# Editing a minibinder against a SAM-dependent methyltransferase

The target is a SAM-dependent methyltransferase.

Target sequence: MALHIEFEADVFSKHGLTLLVDGTAQSHVDLLDPTHLFFEYTRRLGHVIDAAGTSSEPLRVLHLGGGALTLARYVAATRPGARQLVVELDRELLDLVLERLPLPEGAHIELVVGDAASAIEAVDGPFDLVIVDLYTLLQAPAFVETVDFMSGCLALLAPGGVLAVNVADAAGLDRLRRQARAIARADPGAALLVAGDPSVLSGAEEGNAVLVASPGGLPRGLRERLLAQGPHPAEVLDGDRLDFVLWGAC

Starting binder sequence: SILEEFRRRVGDRIYEAFVRRLELPGYSEEKVKEILERLYEKYKDNIEEAIKFMENLKRLFRGPV

The predicted pose of the binder on its target:
């Protein structure tokens, strides 16, 4: 049994490509316009990236999970001078992505083949933004739901830094709840926010939620940006509404 | 034009539904036209596949789950 990796052209842009693994879409890249984020969750992560750091200093980003490097390309295009570290488990995937989808010249993107759980113990911070985008054809690794992993991610943040997690979830929000609880237990003082489609955040449908945490408080205007700039329909859970989702029925 | 032919083949109601579905995620009017031209070029020999593609658009934008 072998994984089959393909790139397919799409109708949404002349140069957009979808990365397929065994026929299932996993990533999308537009080489002529790296700011063209296609999947809803990557667009929401784009808003988090846009709100992270300061305009006076180069952004420092850790990517746990790379896929086709869609978000790293977005950062390189939108934040000149950003320094990025990408940790990707699958060397063969990474090699194929780099061969087919060259990175922009001059971008400060370091690529490391490795396990994300081990990497957060080995890399030197701080980072303005840590992005967790880990999943397989089955589901995200169990370690993303542990207090130890989340504590490691939070420890790598610079003052004012942000942790952002893509949570692919079934109806009912069990994975979101476990991951957000792990963050809250790792740092009870951290501000938390969840963004997504209302049908996903209500627990009615499967989909992706973007979970955002910051020990120093969320970036100013992030909630408003997420609601205003879509993709629509857009919903944000924070404060008492999020607390109820995480802890309420118990 | 290519888009007038597309509209003729699927009908006004379906065509306007395609436009609305593409505008929802925020594509500009000009971008919507470009997308529909490429969709028509891809499926002009089997227009039912264009309709199926557009029916699955919500799932496509949602991405891997």
């Amino acid at each position: 049994m072998a994984l089959h990796i393909e790139f397919e052209a799409d109708v949404f842009s002349k140069h957009g490509l979808t990365l397929l693994v065994d026929g299932t879409a996993q990533s999308h890249v537009d080489l002529l316009d790296p700011t063209h984020l296609f999947f809803e969750y990557t667009r929401r992560l784009g808003h988090v990236i846009d709100a992270a750091g300061t305009s006076s200093e180069p952004l420092r980003v850790l990517h746990l999970g790379g896929g086709a490097l869609t978000l790293a390309r977005y950062v390189a295009a939108t934040r000149p001078g950003a320094r990025q570290l990408v940790v990707e488990l699958d060397r063969e995937l990474l090699d194929l992505v780099l061969e087919r989808l060259p990175l922009p010249e001059g971008a400060h993107i370091e690529l490391v083949v490795g396990d994300a759980a081990s990497a957060i113990e080995a890399v030197d911070g701080p980072f303005d933004l840590v992005i967790v985008d880990l999943y397989t054809l089955l589901q995200a690794p169990a370690f993303v739901e542990t207090v130890d992993f989340m504590s490691g991610c939070l420890a790598l943040l610079a003052p004012g830094g942000v942790l952002a997690v893509n949570v692919a979830d079934a109806a009912g929000l069990d994975r979101l709840r476990r991951q957000a609880r792990a963050i809250a237990r790792a740092d009870p003082g951290a501000a938390l926010l969840v963004a997504g489609d209302p049908s996903v955040l209500s627990g009615a449908e499967e989909g992706n939620a973007v979970l955002v945490a910051s020990p120093g408080g969320l970036p100013r205007g992030l909630r408003e940006r997420l609601l205003a700039q879509g993709p629509h329909p857009a919903e944000v859970l924070d404060g008492d509404r999020l607390d109820f989702v995480l802890w309420g029925a118990c | 034009s290519i888009l007038e032919e597309f509209r003729r083949r699927v009908g006004d109601r379906i065509y306007e539904a395609f436009v609305r579905r593409l505008e929802l995620p925020g594509y500009s009017e000009e971008k919507v036209k470009e997308i529909l031209e490429r969709l028509y070029e891809k499926y002009k020999d089997n227009i039912e596949e264009a309709i199926k593609f557009m029916e699955n658009l919500k799932r496509l934008f949602r991405g891997p789950v």

All structures and binding outcomes described here are computed predictions, and none is measured.

## 1. F53→I and P64→Y

The binder's F53 rests on target V11 and F12, while its P64 sits against target Q26, F39 and Y41, with a backbone hydrogen bond to N208. What happens with F53→I and P64→Y?

The variant underperforms in silico, so the starting design remains the parent, the design that receives the next edits. No reliable bound arrangement emerges, and either edit could be responsible.

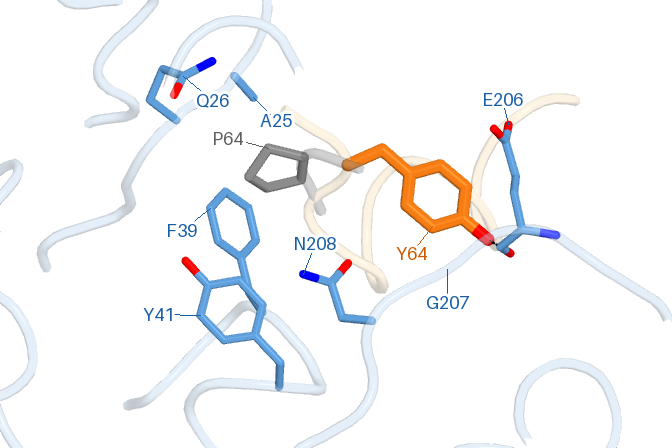
P64→Y near target Q26, F39, Y41 and N208, with the old side chain gray, the new one orange and target residues blue. These views use one predicted model apiece and draw its polar contacts as dashes; a bond that most other predictions lack is treated as absent in the text.

## 2. R38→L and P64→L

In binder helix 3, R38 hydrogen-bonds to the backbone of target V11 and contacts V11 and S13. How does R38→L fare alongside P64→L, at the proline beside target F39 and Y41?

Predicted affinity decreases. L38 touches target V11, S13 and K14 but makes no hydrogen bond. L64 contacts only target E206, and binder V65 loses its contacts. Both the missing bond and the disturbed tail may contribute.

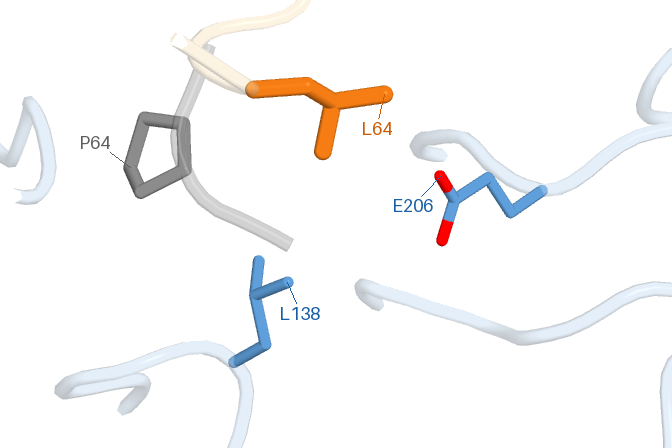
P64→L near target L138 and E206, with the old binder laid onto the new pose.

## 3. L24→T and Y27→W

L24 in binder helix 2 grazes target H232, and Y27 in the following loop leans on target F12. What do L24→T and Y27→W bring?

This pair is inferior by the score. Both new residues keep the old partners, so the contacts do not explain the decline.

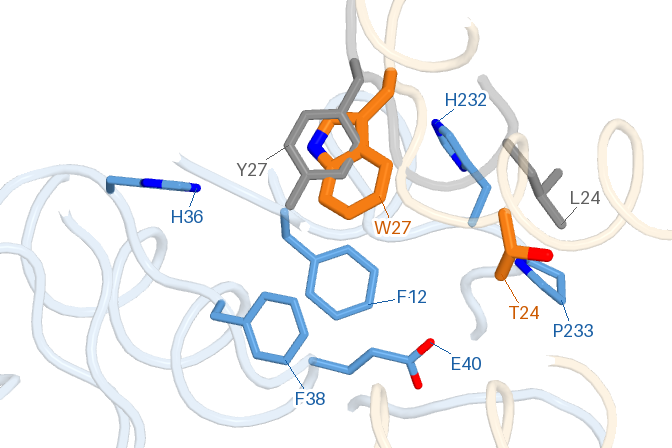
L24→T and Y27→W with target F12, H36, F38 and H232.

## 4. S1→G

The binder's first residue has no lasting contact with the target. Does S1→G matter?

Predicted affinity is essentially unchanged, and the parent stays. Glycine makes no steady contact either, as suits a position outside the interface.

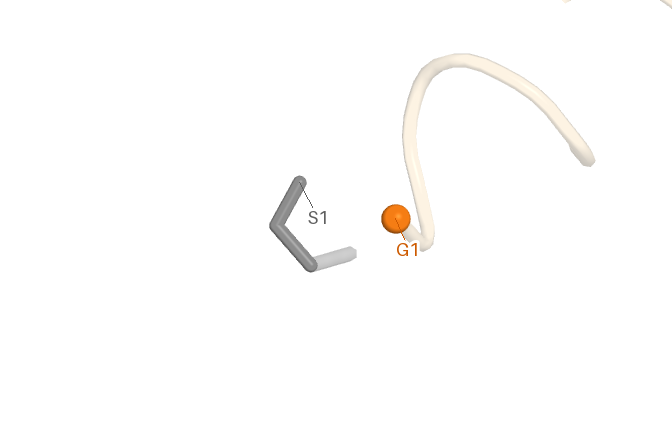
S1→G, with no target residue near enough to draw.

## 5. F61→M

F61 in binder helix 4 lies against target F12, F38 and E40, and its backbone hydrogen-bonds to that of E40. What is the effect of F61→M?

The variant ties with the parent in silico and is not kept. M61 retains everything except the F12 contact, and binder Y27 gains a hydrogen bond to target H36. A flexible, nonpolar methionine can apparently cover much of the ring's role.

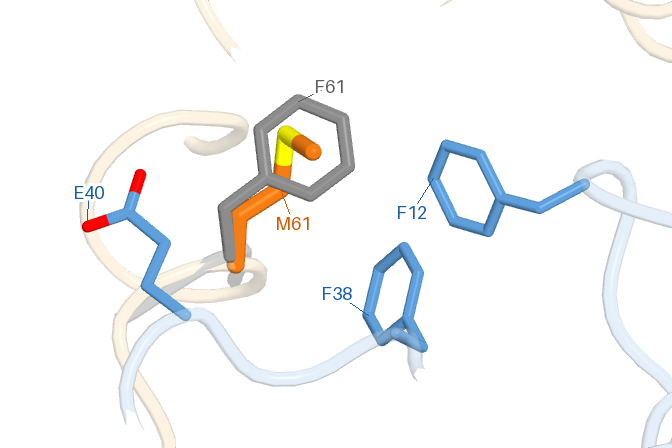
F61→M beside target F12, F38 and E40.

## 6. L60→Y and R62→D

Binder L60 contacts target F12 and F38. Nearby in helix 4, R62 forms salt bridges with target D197 and E205, hydrogen-bonds to S199 and the E206 backbone, and touches G207. How do L60→Y and R62→D compare?

They underperform in silico. Y60 keeps only target F38, D62 trades the arginine's network for a place near the like-charged target E40, and binder K58 loses its salt bridge to target E205. Placing an acid against an acidic surface is the likelier cause, though it is not tested alone.

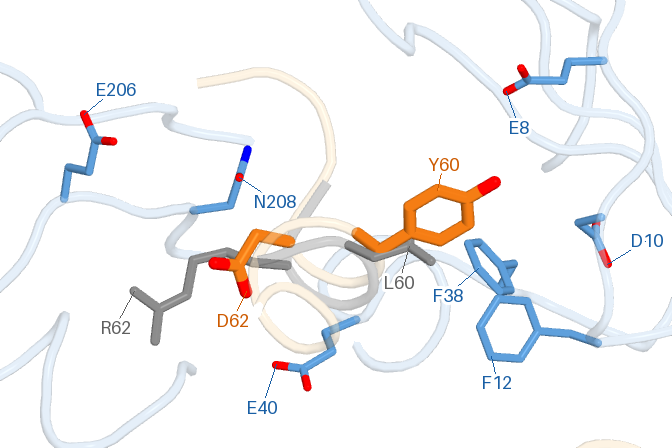
L60→Y and R62→D with target F12, F38, E40 and E206.

## 7. V65→Y

The binder's last residue, V65, rests on target E206 and G207. What does the larger side chain of V65→Y do?

By the score, the variant is inferior. Y65 contacts target A168 and hydrogen-bonds to E206, but binder P64 loses its backbone bond to target N208. Fitting the ring may shift the tail, at a cost that the new contacts do not repay.

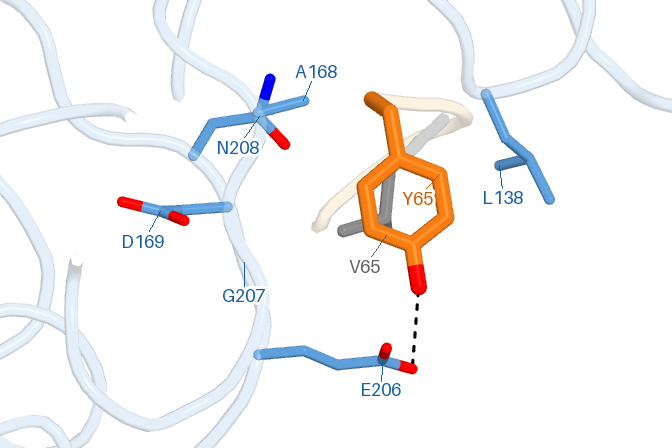
V65→Y among target A168, E206, G207 and N208.

## 8. F53→L and L60→V

In binder helix 4, F53 covers target V11 and F12, and L60 covers target F12 and F38. What follows when F53→L and L60→V shrink both?

Predicted affinity holds about level, and the parent is retained. L53 only brushes its partners, while V60 keeps both. Binder L22 replaces Y27 on target F12, and binder K42 reaches target V11, so repacking may offset the lost bulk.

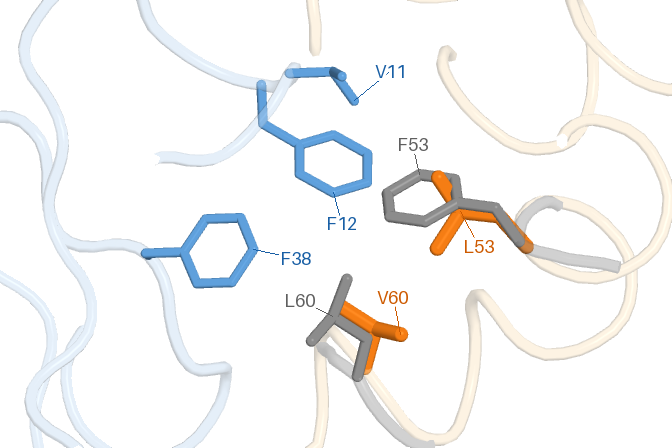
F53→L and L60→V beside target V11, F12 and F38.

## 9. R38→E and L39→S

Binder R38 donates a hydrogen bond to the target's V11 backbone, and its neighbor L39 just skims V11. Where do R38→E and L39→S lead?

Predicted affinity decreases sharply, and the binder cannot be placed with confidence. Glutamate cannot donate the arginine's hydrogen bond, which may matter, but the serine's share is unknown.

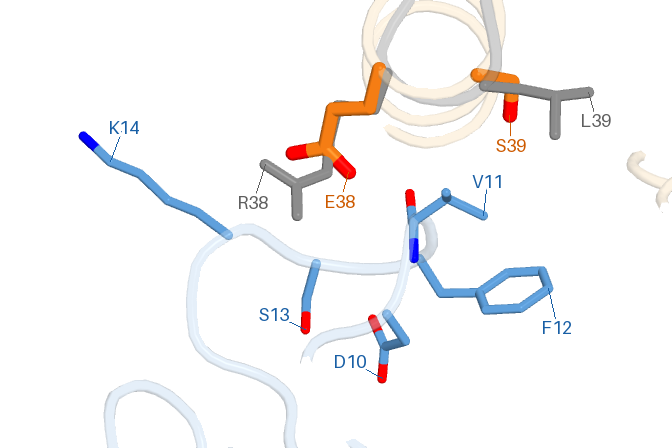
R38→E and L39→S near target V11, F12 and S13, with the variant laid onto the parent's pose.

## 10. P25→A

P25 in binder helix 2 hydrogen-bonds through its backbone to target R43. Does P25→A change anything?

The variant outperforms in silico and becomes the parent. The bond to R43 persists. Binder L22 and L39 settle onto target F12 and V11 respectively, while binder Y27 loosens from F12 and K31 loses its bond to that residue's backbone. Removing proline's rigid ring may let the helix seat more comfortably.

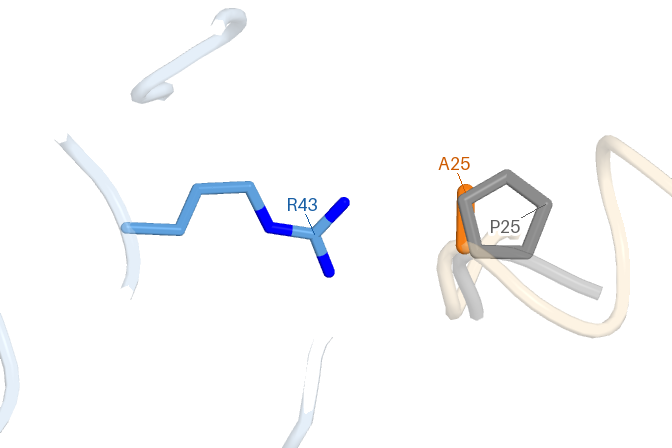
P25→A beside target R43.

## 11. K42→T and P64→D

K42 in binder helix 3 lightly touches target A9 and V11, and binder P64 still nestles against target Q26, F39 and Y41. How does the new parent take K42→T and P64→D?

The result is far inferior by the score. T42 grazes target V11, but D64 holds no steady contact, and the bond to target N208 is gone. A charged aspartate probably suits this partly aromatic site poorly, although T42 may contribute.

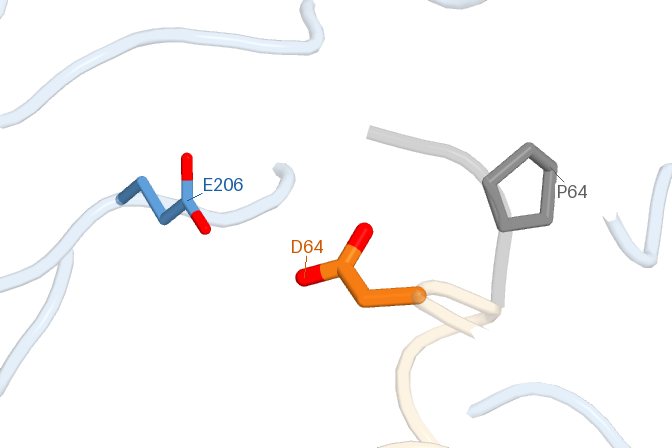
P64→D near target E206, with the old binder laid onto the new pose.

## 12. L39→I

Binder L39 now sits against target V11. Does moving its side-chain branch with L39→I make a difference?

The two designs are comparable by the score, so leucine stays. I39 contacts V11 too, suggesting that exact shape matters little here.

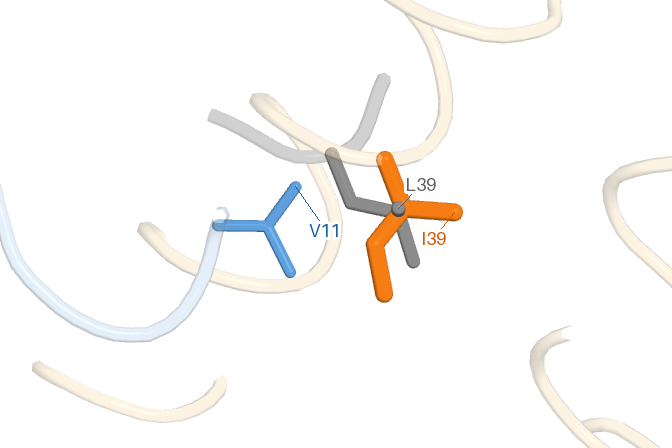
L39→I next to target V11.

## 13. Y27→Q and R62→M

Binder Y27 now only brushes target F12, H36 and F38, whereas binder R62 still pairs with target D197 and E205. What comes of Y27→Q and R62→M?

The variant underperforms in silico by a wide margin. Q27 has no stable partner, and M62 makes only glancing contacts. A new salt bridge from binder R59 to target E206 does not compensate. Losing the arginine's charge and hydrogen bonds is the probable cause, though again a second edit accompanies it.

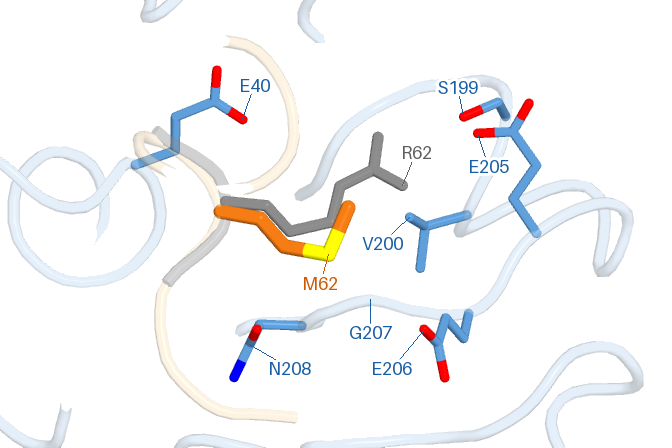
R62→M with target S199, E205, E206 and G207.

## 14. E55→K and L60→I

In binder helix 4, E55 has no steady target partner, and L60 now merely grazes target F38 and F39. What results from E55→K and L60→I?

Predicted affinity increases, and both edits pass into the parent. I60 lies against target F12 and F38, while K55 makes no lasting contact. Isoleucine may fit the rings better, and lysine may complement the target's acidic surface from a distance, but the two effects cannot be separated.

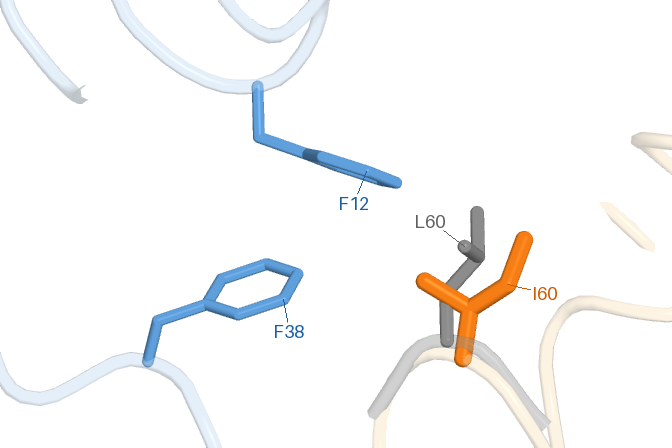
L60→I beside target F12 and F38.

## 15. L39→G and L57→V

Binder L39 contacts target V11, and L57 in helix 4 contacts target F12. What happens when L39→G and L57→V trim both leucines?

This variant is superior by the score and takes over as parent. V57 still meets target F12, G39 scarcely reaches target V11, and binder K42 now rests on V11. Smaller side chains might let the helices settle closer, though the contacts offer little explanation and neither edit is isolated.

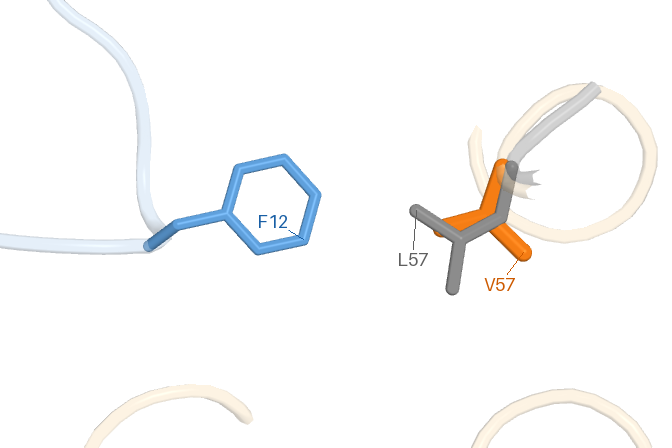
L57→V next to target F12.

## 16. K58→L

K58 in binder helix 4 forms a salt bridge with target E205. How does the nonpolar replacement K58→L do?

Predicted affinity decreases steeply, with no dependable model of the complex. Leucine cannot pair with glutamate, so this single edit suggests that the salt bridge is important.

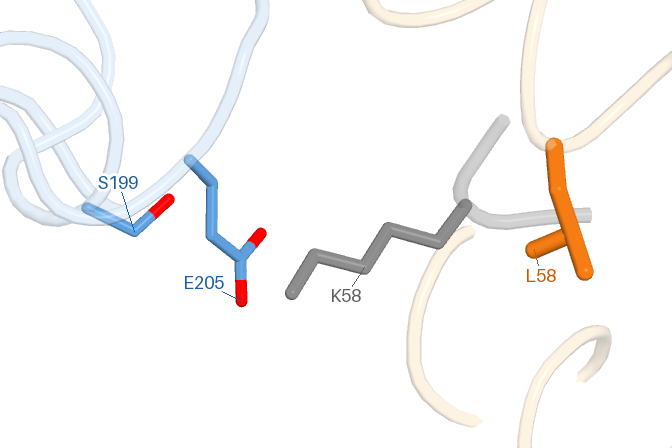
K58→L near target S199 and E205.

## 17. F61→Y

Binder F61 remains against target F12, F38 and E40. What does one added hydroxyl, in F61→Y, do?

The variant greatly underperforms in silico and has no trustworthy bound pose. Since methionine is tolerated here, the site probably lacks either the room or a hydrogen-bond partner for the hydroxyl.

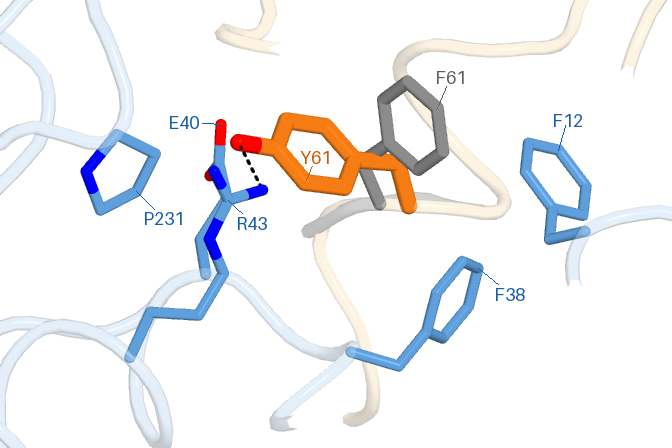
F61→Y among target F12, F38, E40 and R43.

## The resulting design and what the target wants

The best design is variant 15, which carries P25→A, L39→G, E55→K, L57→V and L60→I. It far outperforms the starting binder in silico, and its interface is predicted with confidence.

Final sequence: SILEEFRRRVGDRIYEAFVRRLELAGYSEEKVKEILERGYEKYKDNIEEAIKFMKNVKRIFRGPV

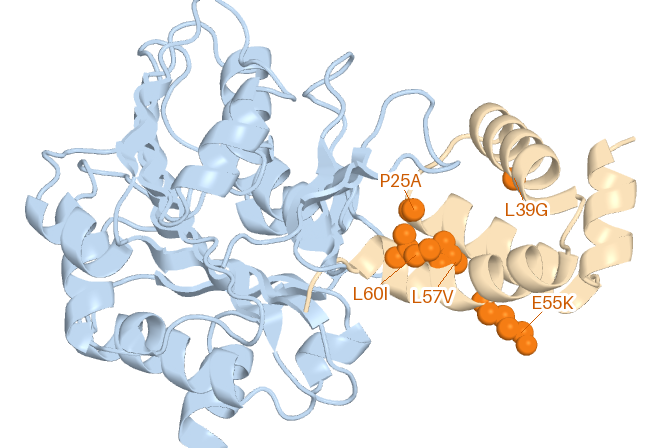
The final complex, with the target pale blue, the binder pale orange and side chains that differ from the start as orange spheres.

The predictions favor a nonpolar binder face over target V11, F12 and F38, built from L22, I35, F53, V57, I60 and F61. Modest side chains suffice at binder positions 57 and 60, and position 39 needs no bulk. Position 61 accepts phenylalanine or methionine, but not tyrosine.

Beside that face, the predictions favor positive charge, with binder K58 and R62 meeting the acidic patch of target D197 and E205. They also prefer alanine to proline at binder position 25, whose backbone bonds to target R43.

The modelled tail does best with P64 against target Q26, F39 and Y41, followed by valine rather than bulky tyrosine. Binder R38, R62 and P64 are replaced only in paired edits, so their individual roles are less certain, but the predictions favor keeping all three and avoiding acidic side chains in their place.